Biochemist: The starting design is a 65-residue minibinder against a Sel1 repeat family protein from Thioflexithrix psekupsensis.

The target sequence is MTACASSDSDLIAQLRQKADNGDVTAQYQMGLLFYNGRGVTLDLSQAAQWFTQAAEQNHGEAQFNLGVLYEYGQGVEADPTQALYWYMLAAQQSVEQSAEALNALLPTLDLEQQSQALEKVAQFNAKHNLSVSIQQEITEPPPNPHSPTEPTEPIQNQQNH

The starting binder is RYLALIRFLIERSGLPPAEQQRLLDGFEEEVAVVDDDADPDSAQGAYLDILLRIATEIVEARRRR

Predicted starting complex, target first:
């Protein structure tokens, strides 16, 4: 049988360690594991905690998923103003479905709630030195897809050193 | 529509009235351009961009005080 190397629990423990050390992708993946109950018991409160850590590091998909948790009160108390805030951040990064979600939610909130979310987005962007619109390759989220993929070659980075 | 939100944001900004009027005039013109856009599918992103720019200007103006 497979020895001691890579069981699902070993891989999750390694992922957890990366996430504890601040690896944003690992934090997002930990959130997904708890959100789906994969390899761990489903726990939406822990999913929200991991997604929050990734979202604070401007991870777009984590921001969208956290928005969903706040909109529907899954693992956190429902807070549609927080949901709007996270959806707006995700939409700045063109995360799929974010614009639709925020546009559906926005008119259900009063102007005070809408303005609070907008001001939080502006504060987040200022803290992280982000542009207010998604343009310019310099402001585009990383992975710059570079030239064509080379799946069989050892060199996977085209421009990124 | 987003003009009501823009006015609400600016009126609650705490900025001097002349600055409030400057922001309102400038962004009402940008919104009017988006409303005249023949491509409504892209209009949502443009409105969000305008809203975020207003919020950013308010945050920046408050920091300068």
């Amino acid at each position: 049988m497979t020895a001691c190397a890579s069981s699902d629990s070993d891989l999750i423990a390694q992922l957890r360690q990366k996430a504890d050390n601040g690896d944003v992708t690992a934090q997002y993946q930990m959130g997904l594991l708890f959100y789906n109950g994969r390899g761990v018991t489903l726990d939406l409160s822990q999913a929200a905690q991991w997604f929050t850590q990734a979202a604070e590091q401007n991870h777009g998909e984590a921001q969208f998923n956290l928005g969903v948790l706040y909109e529907y009160g899954q693992g956190v108390e429902a807070d549609p103003t927080q949901a709007l805030y996270w959806y707006m951040l995700a939409a700045q990064q063109s995360v799929e479905q974010s614009a639709e979600a925020l546009n559906a939610l926005l008119p259900t909130l009063d102007l005070e709630q809408q303005s609070q979310a907008l001001e939080k987005v502006a504060q987040f962007n200022a803290k992280h030195n982000l542009s207010v619109s998604i343009q310019q390759e310099i402001t585009e989220p990383p992975p710059n897809p570079h030239s064509p993929t080379e799946p069989t070659e050892p060199i996977q980075n085209q421009q990124n050193h | 529509r987003y003009l009501a939100l823009i006015r609400f944001l600016i009126e609650r900004s705490g900025l001097p009235p002349a600055e409030q009027q400057r922001l309102l005039d400038g962004f009402e013109e940008e919104v009017a351009v988006v409303d005249d856009d023949a491509d409504p599918d892209s209009a949502q992103g443009a409105y969000l961009d305008i809203l975020l720019r207003i919020a950013t200007e308010i945050v920046e103006a408050r920091r300068r005080r």

How does it sit?

Structural biologist: The structures and binding changes are all computed, and none is confirmed by measurement. On the binder's first helix, Y2 meets target L106, while L5, F8 and L9 lie along the target helix from L111 to E119. On its third helix, Q44 hydrogen-bonds to target N103, L48 touches target L102, and L51, L52 and A55 gather around target L118. Farther along, V59 rests against target A122 and Q123, and R62 forms a salt bridge with target E119. This design is our first reference.

Biochemist: Would F8H/S42T make it worse at binding, or better?

Structural biologist: Better, by prediction, so this becomes the reference. Binder H8 keeps the phenylalanine's contacts with target L111 and E112, leaves S115, and adds a hydrogen bond to E112. Binder R12 gains a salt bridge with target E119, while L5 loses target S115. Binder position 42 makes no lasting contact either way. A polar ring plausibly suits the nearby glutamate, though neither substitution is tested alone.

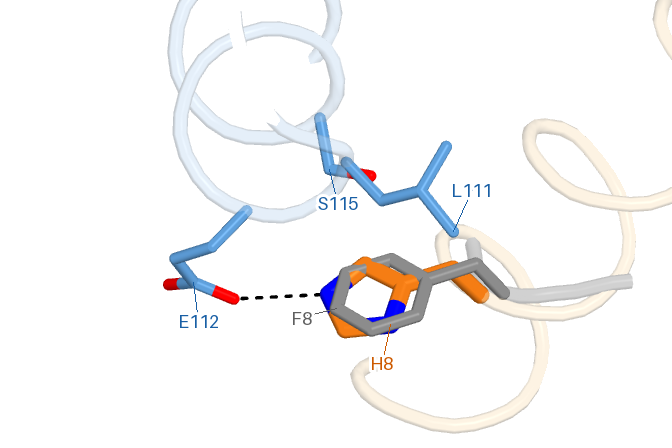
F8H beside target L111, E112 and S115, with the old side chain gray, the new one orange and target residues blue. Dashes in these pictures mark polar contacts in a single prediction; the text counts only contacts that most of the models share.

Biochemist: Does the R62K variant gain or lose affinity?

Structural biologist: Neither; predicted affinity is about the same, and the reference keeps R62. Lysine preserves the salt bridge with target E119, suggesting that either positive side chain serves here.

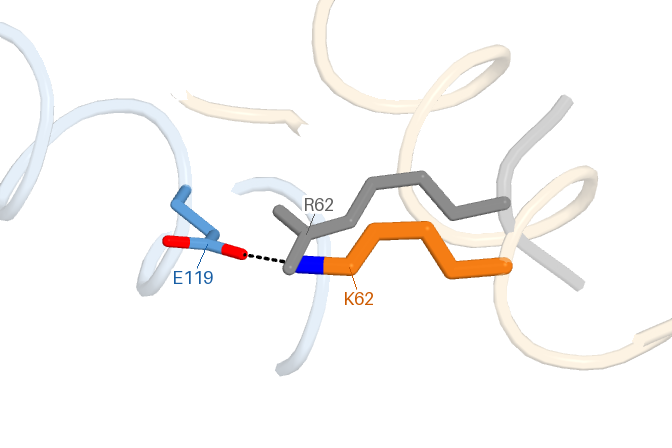
R62K beside target E119.

Biochemist: Weaker or stronger with A4V?

Structural biologist: Weaker in the prediction, so A4 stays. The alanine only grazes target L111, whereas valine packs against it, but binder H8 stops packing against target E112. The branched side chain may disturb its neighbor one helical turn away.

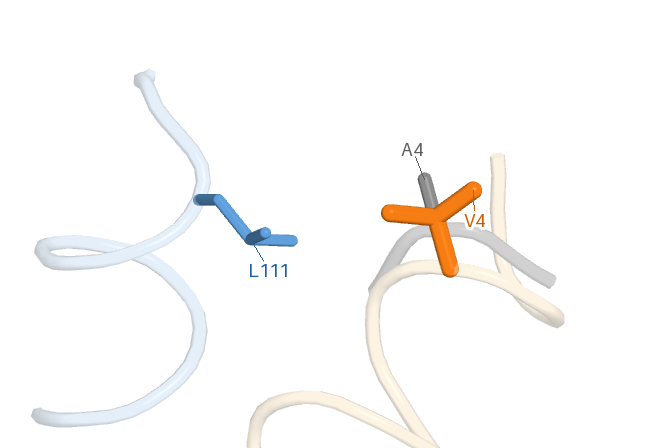
A4V beside target L111.

Biochemist: Is R12A an improvement over the reference?

Structural biologist: No, it's a predicted step backward, and R12 stays. From the first helix, the arginine forms salt bridges with target E112 and E119 and touches S115. Alanine, short and uncharged, keeps none of these, which probably explains the loss.

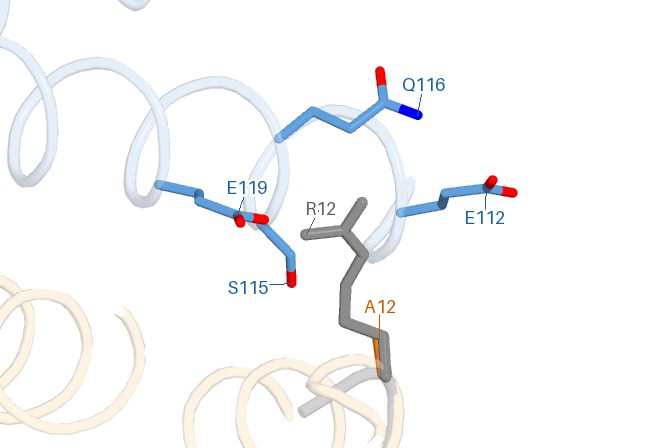
R12A with target E112, S115, Q116 and E119.

Biochemist: Is L9Y/D49S expected to keep, gain or lose binding?

Structural biologist: Likely to gain a great deal, and it becomes the reference. Binder L9 touches target S115, whereas Y9 lies against target L118 and E119 and hydrogen-bonds to E119. Tyrosine offers both a broad ring and a hydroxyl for that mixed surface. On the third helix, D49 has no stable partner, and S49 only brushes target V132 and S133.

The binder also shifts. Its T56 gains a hydrogen bond to target N125, A4 settles against target L111, and L5 trades target L111 for S115. Binder H8 loses its packing against target E112, and R12 its bridge to target E119. Either substitution, or both, could drive the gain.

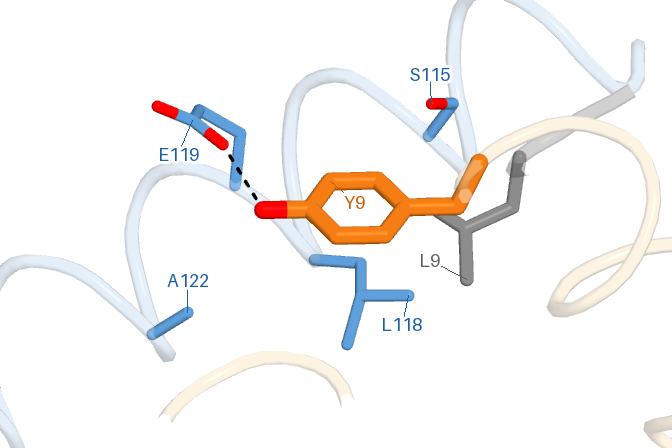
L9Y with target S115, L118, E119 and A122.

Biochemist: Does H8L/V59L help, hurt or make no difference?

Structural biologist: It hurts predicted binding badly, and neither substitution is kept. Binder L8 still touches target L111 but cannot hydrogen-bond to E112. Binder L59 keeps target A122 and loses Q123. The pose shifts, separating binder T56 from target N125 and binder E60 from target A126. Both helices lose contacts, so the cost may be shared.

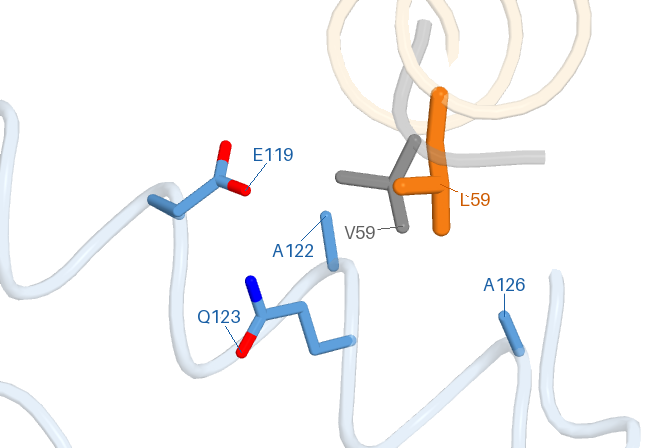
V59L with target E119, A122, Q123 and A126.

Biochemist: Would G45Y/S49W make binding worse or better?

Structural biologist: Far worse, as modelled, so the reference stands. These third-helix positions have little or no contact beforehand. Now Y45 reaches target A99 and P142, and W49 reaches target Q92 and I138. As the binder shifts, its Q44 and L48 gain target L106, and L48 also meets target M88. But binder Y2, A4 and L5 lose target L106, L111 and Q114, respectively. The added bulk may lever the first helix out of place.

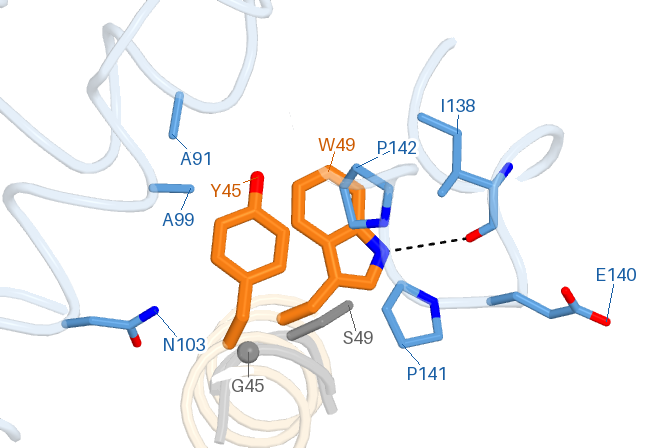
G45Y/S49W with target residues including A91, A99, I138 and P142.

Biochemist: Does A46E/L51F gain or lose affinity?

Structural biologist: It loses a lot of predicted affinity and is dropped. Binder E46 reaches target I134, where alanine has no stable contact, and F51 adds target M88 to the leucine's contact with L118. Binder S49 also gains target I134, while E60 loses target A126. These mostly added contacts don't explain so large a loss.

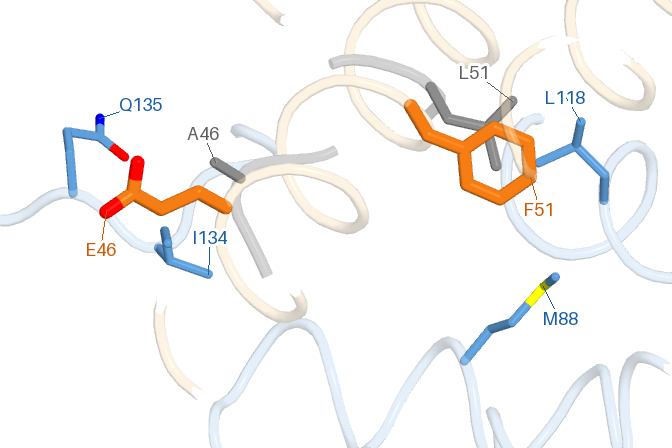
A46E/L51F with target M88, L118, I134 and Q135.

Biochemist: Weaker or stronger with Y2H?

Structural biologist: Predicted weaker, so Y2 stays. In the reference, the tyrosine hydrogen-bonds to target N103 and leans on L106. Histidine holds neither, perhaps because it is shorter. Binder L5 and L51 also lose target L118. Binder L5 does gain target L111, and S49 gains target S133 and a hydrogen bond to the I134 backbone, apparently without making up the difference.

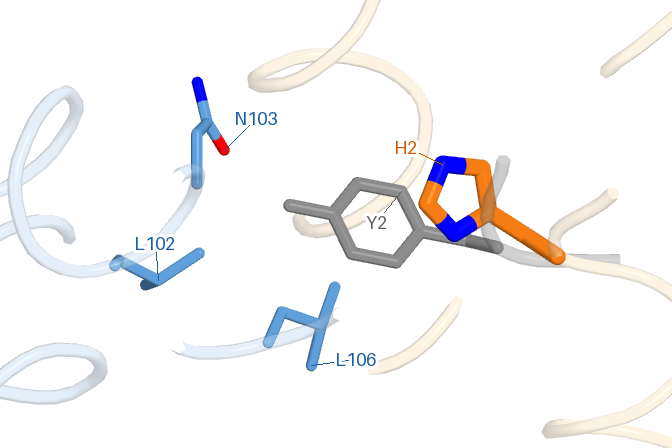
Y2H with target L102, N103 and L106.

Biochemist: Is S49T/A55L an improvement?

Structural biologist: No, it's a large predicted step backward and isn't kept. In the reference, binder A55 sits against target L118 and S49 skims target V132 and S133. The variant cannot be placed reliably, so its contacts are unknown. Leucine may overfill the alanine's space, but the threonine could also contribute.

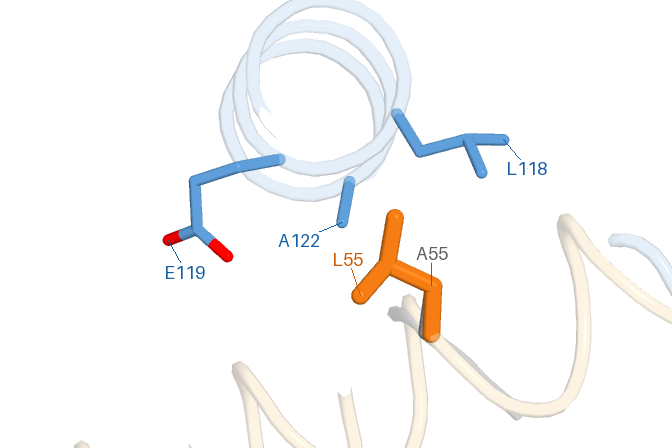
A55L with target L118, E119 and A122.

Biochemist: Should we expect L5E/S49W to keep, gain or lose binding?

Structural biologist: Likely to lose it heavily, so the reference is unchanged. No trustworthy pose emerges. Binder L5 normally lies against target Q114, S115 and L118, where partly burying a charge could be costly. However, S49W also appears in an earlier poor variant, so the glutamate can't take all the blame.

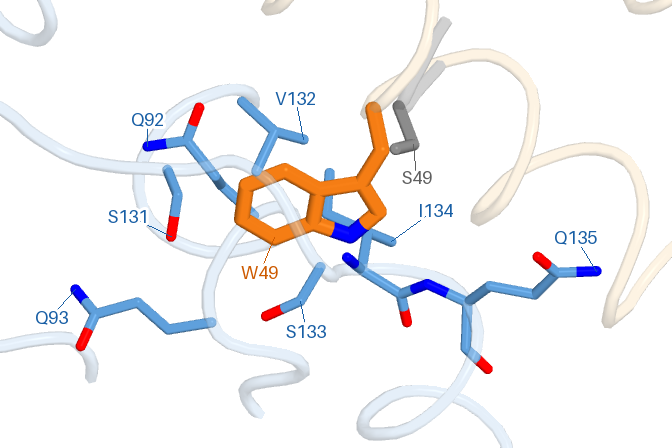
S49W with target Q92, Q93 and S131 through Q135.

Biochemist: How does R12H/A55W rate: helpful, harmful or neutral?

Structural biologist: Very harmful in the prediction, and it is set aside. Its placement is too uncertain to read contacts from. Histidine is shorter than arginine and mostly uncharged, so it would probably give up the salt bridge with target E112. Tryptophan at binder position 55 may crowd target L118.

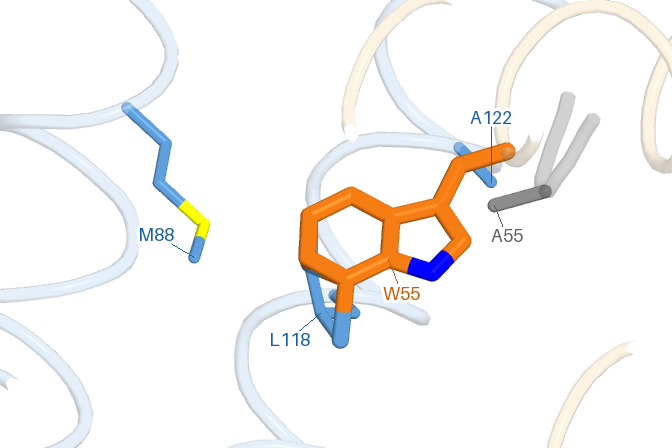
A55W with target M88, L118 and A122.

Biochemist: Would Q44L/S49D make the binder worse or better?

Structural biologist: Much worse, by prediction, and neither is carried forward. Binder Q44 only grazes target N103 in this reference, while L44 packs against target A99 and N103. Binder Y9 also gains target S115. But D49 loses the serine's light contacts, and binder T56 and E60 leave target N125 and A126. The T56 hydrogen bond arrives alongside D49S and departs alongside its reversal, which suggests a link, although both variants carry a second substitution.

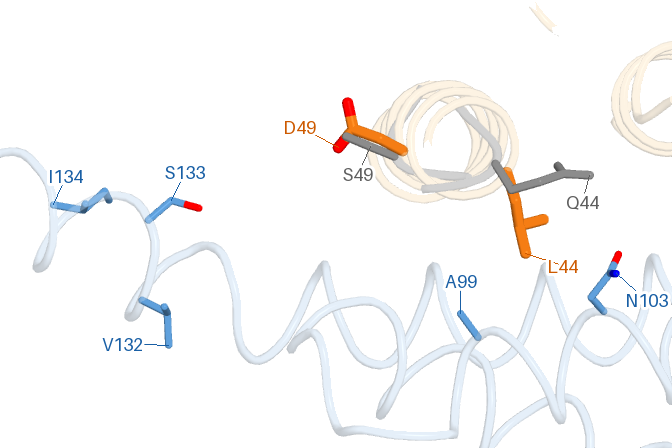
Q44L/S49D with target A99, N103, V132, S133 and I134.

Biochemist: Does H8K/T42V gain or lose affinity?

Structural biologist: Neither; computed affinity is roughly conserved, and the reference stays. Binder K8 keeps target L111 and packs against E112, forming a salt bridge where histidine has a hydrogen bond. Binder position 42 goes from no stable contact to brushing target H161. Position 8 seems to accept either polar partner for the glutamate.

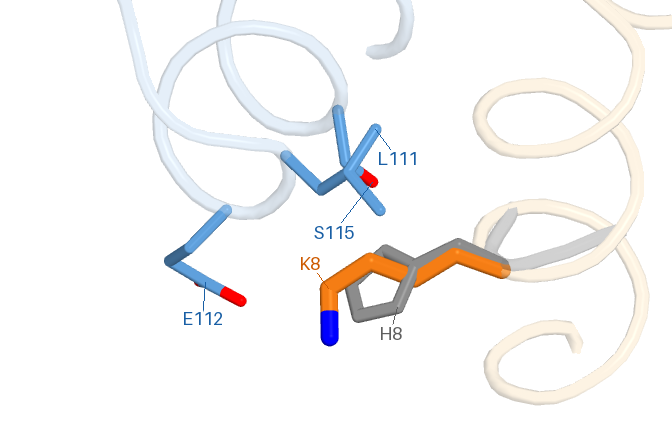
H8K with target L111, E112 and S115.

Biochemist: Weaker or stronger with L23F?

Structural biologist: Stronger, as modelled, and it becomes the reference. Position 23 is on the binder's second helix, and neither side chain has a lasting contact with the target. The pose shifts and binder E60 loses target A126, so the contacts don't explain the gain. Phenylalanine might alter how the binder's own helices pack.

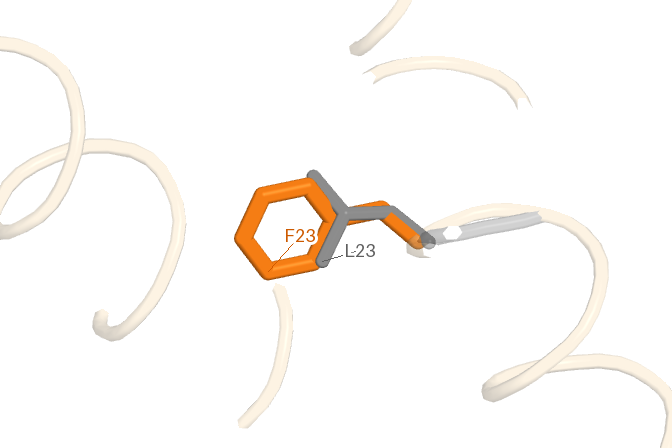
L23F, with no target residue close enough to be drawn.

Biochemist: Is L5H an improvement over that reference?

Structural biologist: No, it's predicted to be a large step backward, so L5 stays. From the first helix, the leucine fits against target Q114, S115 and L118, whereas the histidine variant has no dependable pose. This single substitution suggests that the site favors an aliphatic side chain, consistent with the result for L5E/S49W.

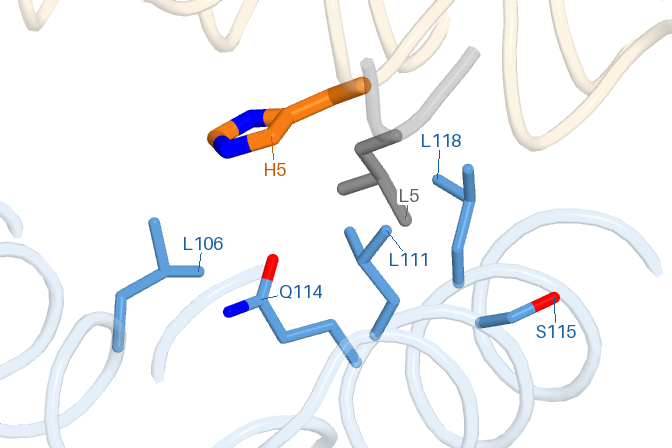
L5H with target L106, L111, Q114, S115 and L118.

Biochemist: Is V33G expected to keep, gain or lose binding?

Structural biologist: It's expected to keep about the same binding, and the reference retains V33. Neither residue at this position on the binder's second helix engages the target steadily, and the pose shifts without an evident benefit or cost.

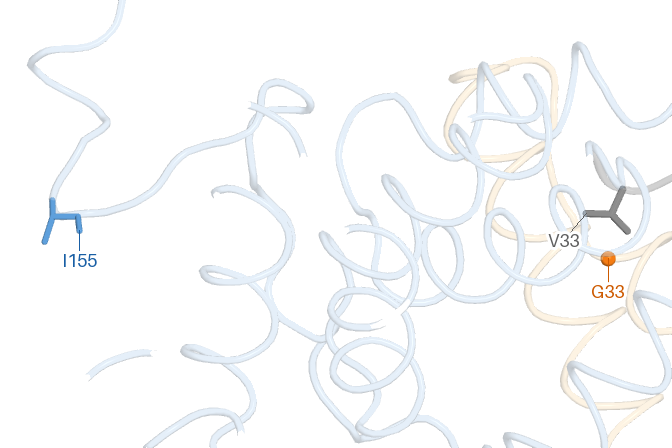
V33G with target I155.

Biochemist: Which design is best overall?

Structural biologist: The one carrying F8H/L9Y/L23F/S42T/D49S. It is predicted to bind far better than the start, with a confidently modelled interface.

Its sequence is RYLALIRHYIERSGLPPAEQQRFLDGFEEEVAVVDDDADPDTAQGAYLSILLRIATEIVEARRRR

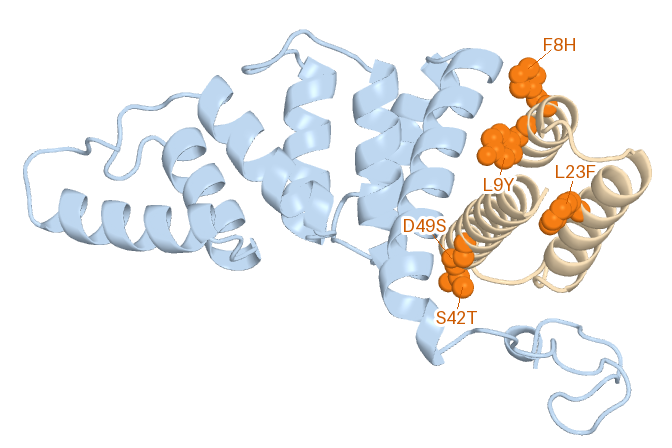
The final complex, with the target pale blue, the binder pale orange and side chains that differ from the start as orange spheres.

Biochemist: What does this target want from a binder?

Structural biologist: The predictions favor hydrophobic packing around target L118, supplied by binder L5, Y9, L51 and A55, with L48 and L52 extending it toward target L102, M88 and V121. They also favor tyrosine at binder position 2, against target L106. Around that patch they favor polar partners: histidine or lysine at binder position 8 and arginine at 12 for target E112, binder Y9 and a positive charge at 62 for target E119, and binder T56 for target N125. Away from the interface, phenylalanine is preferred to leucine at binder position 23.

Single substitutions argue against histidine at binder positions 2 and 5, valine at 4 and alanine at 12. Paired ones warn, less specifically, against enlarging binder G45, S49, L51, A55 or V59, and against acidic residues at 5, 46 or 49. Extra contacts alone are a poor guide, because several variants add them, disturb existing ones and lose predicted affinity.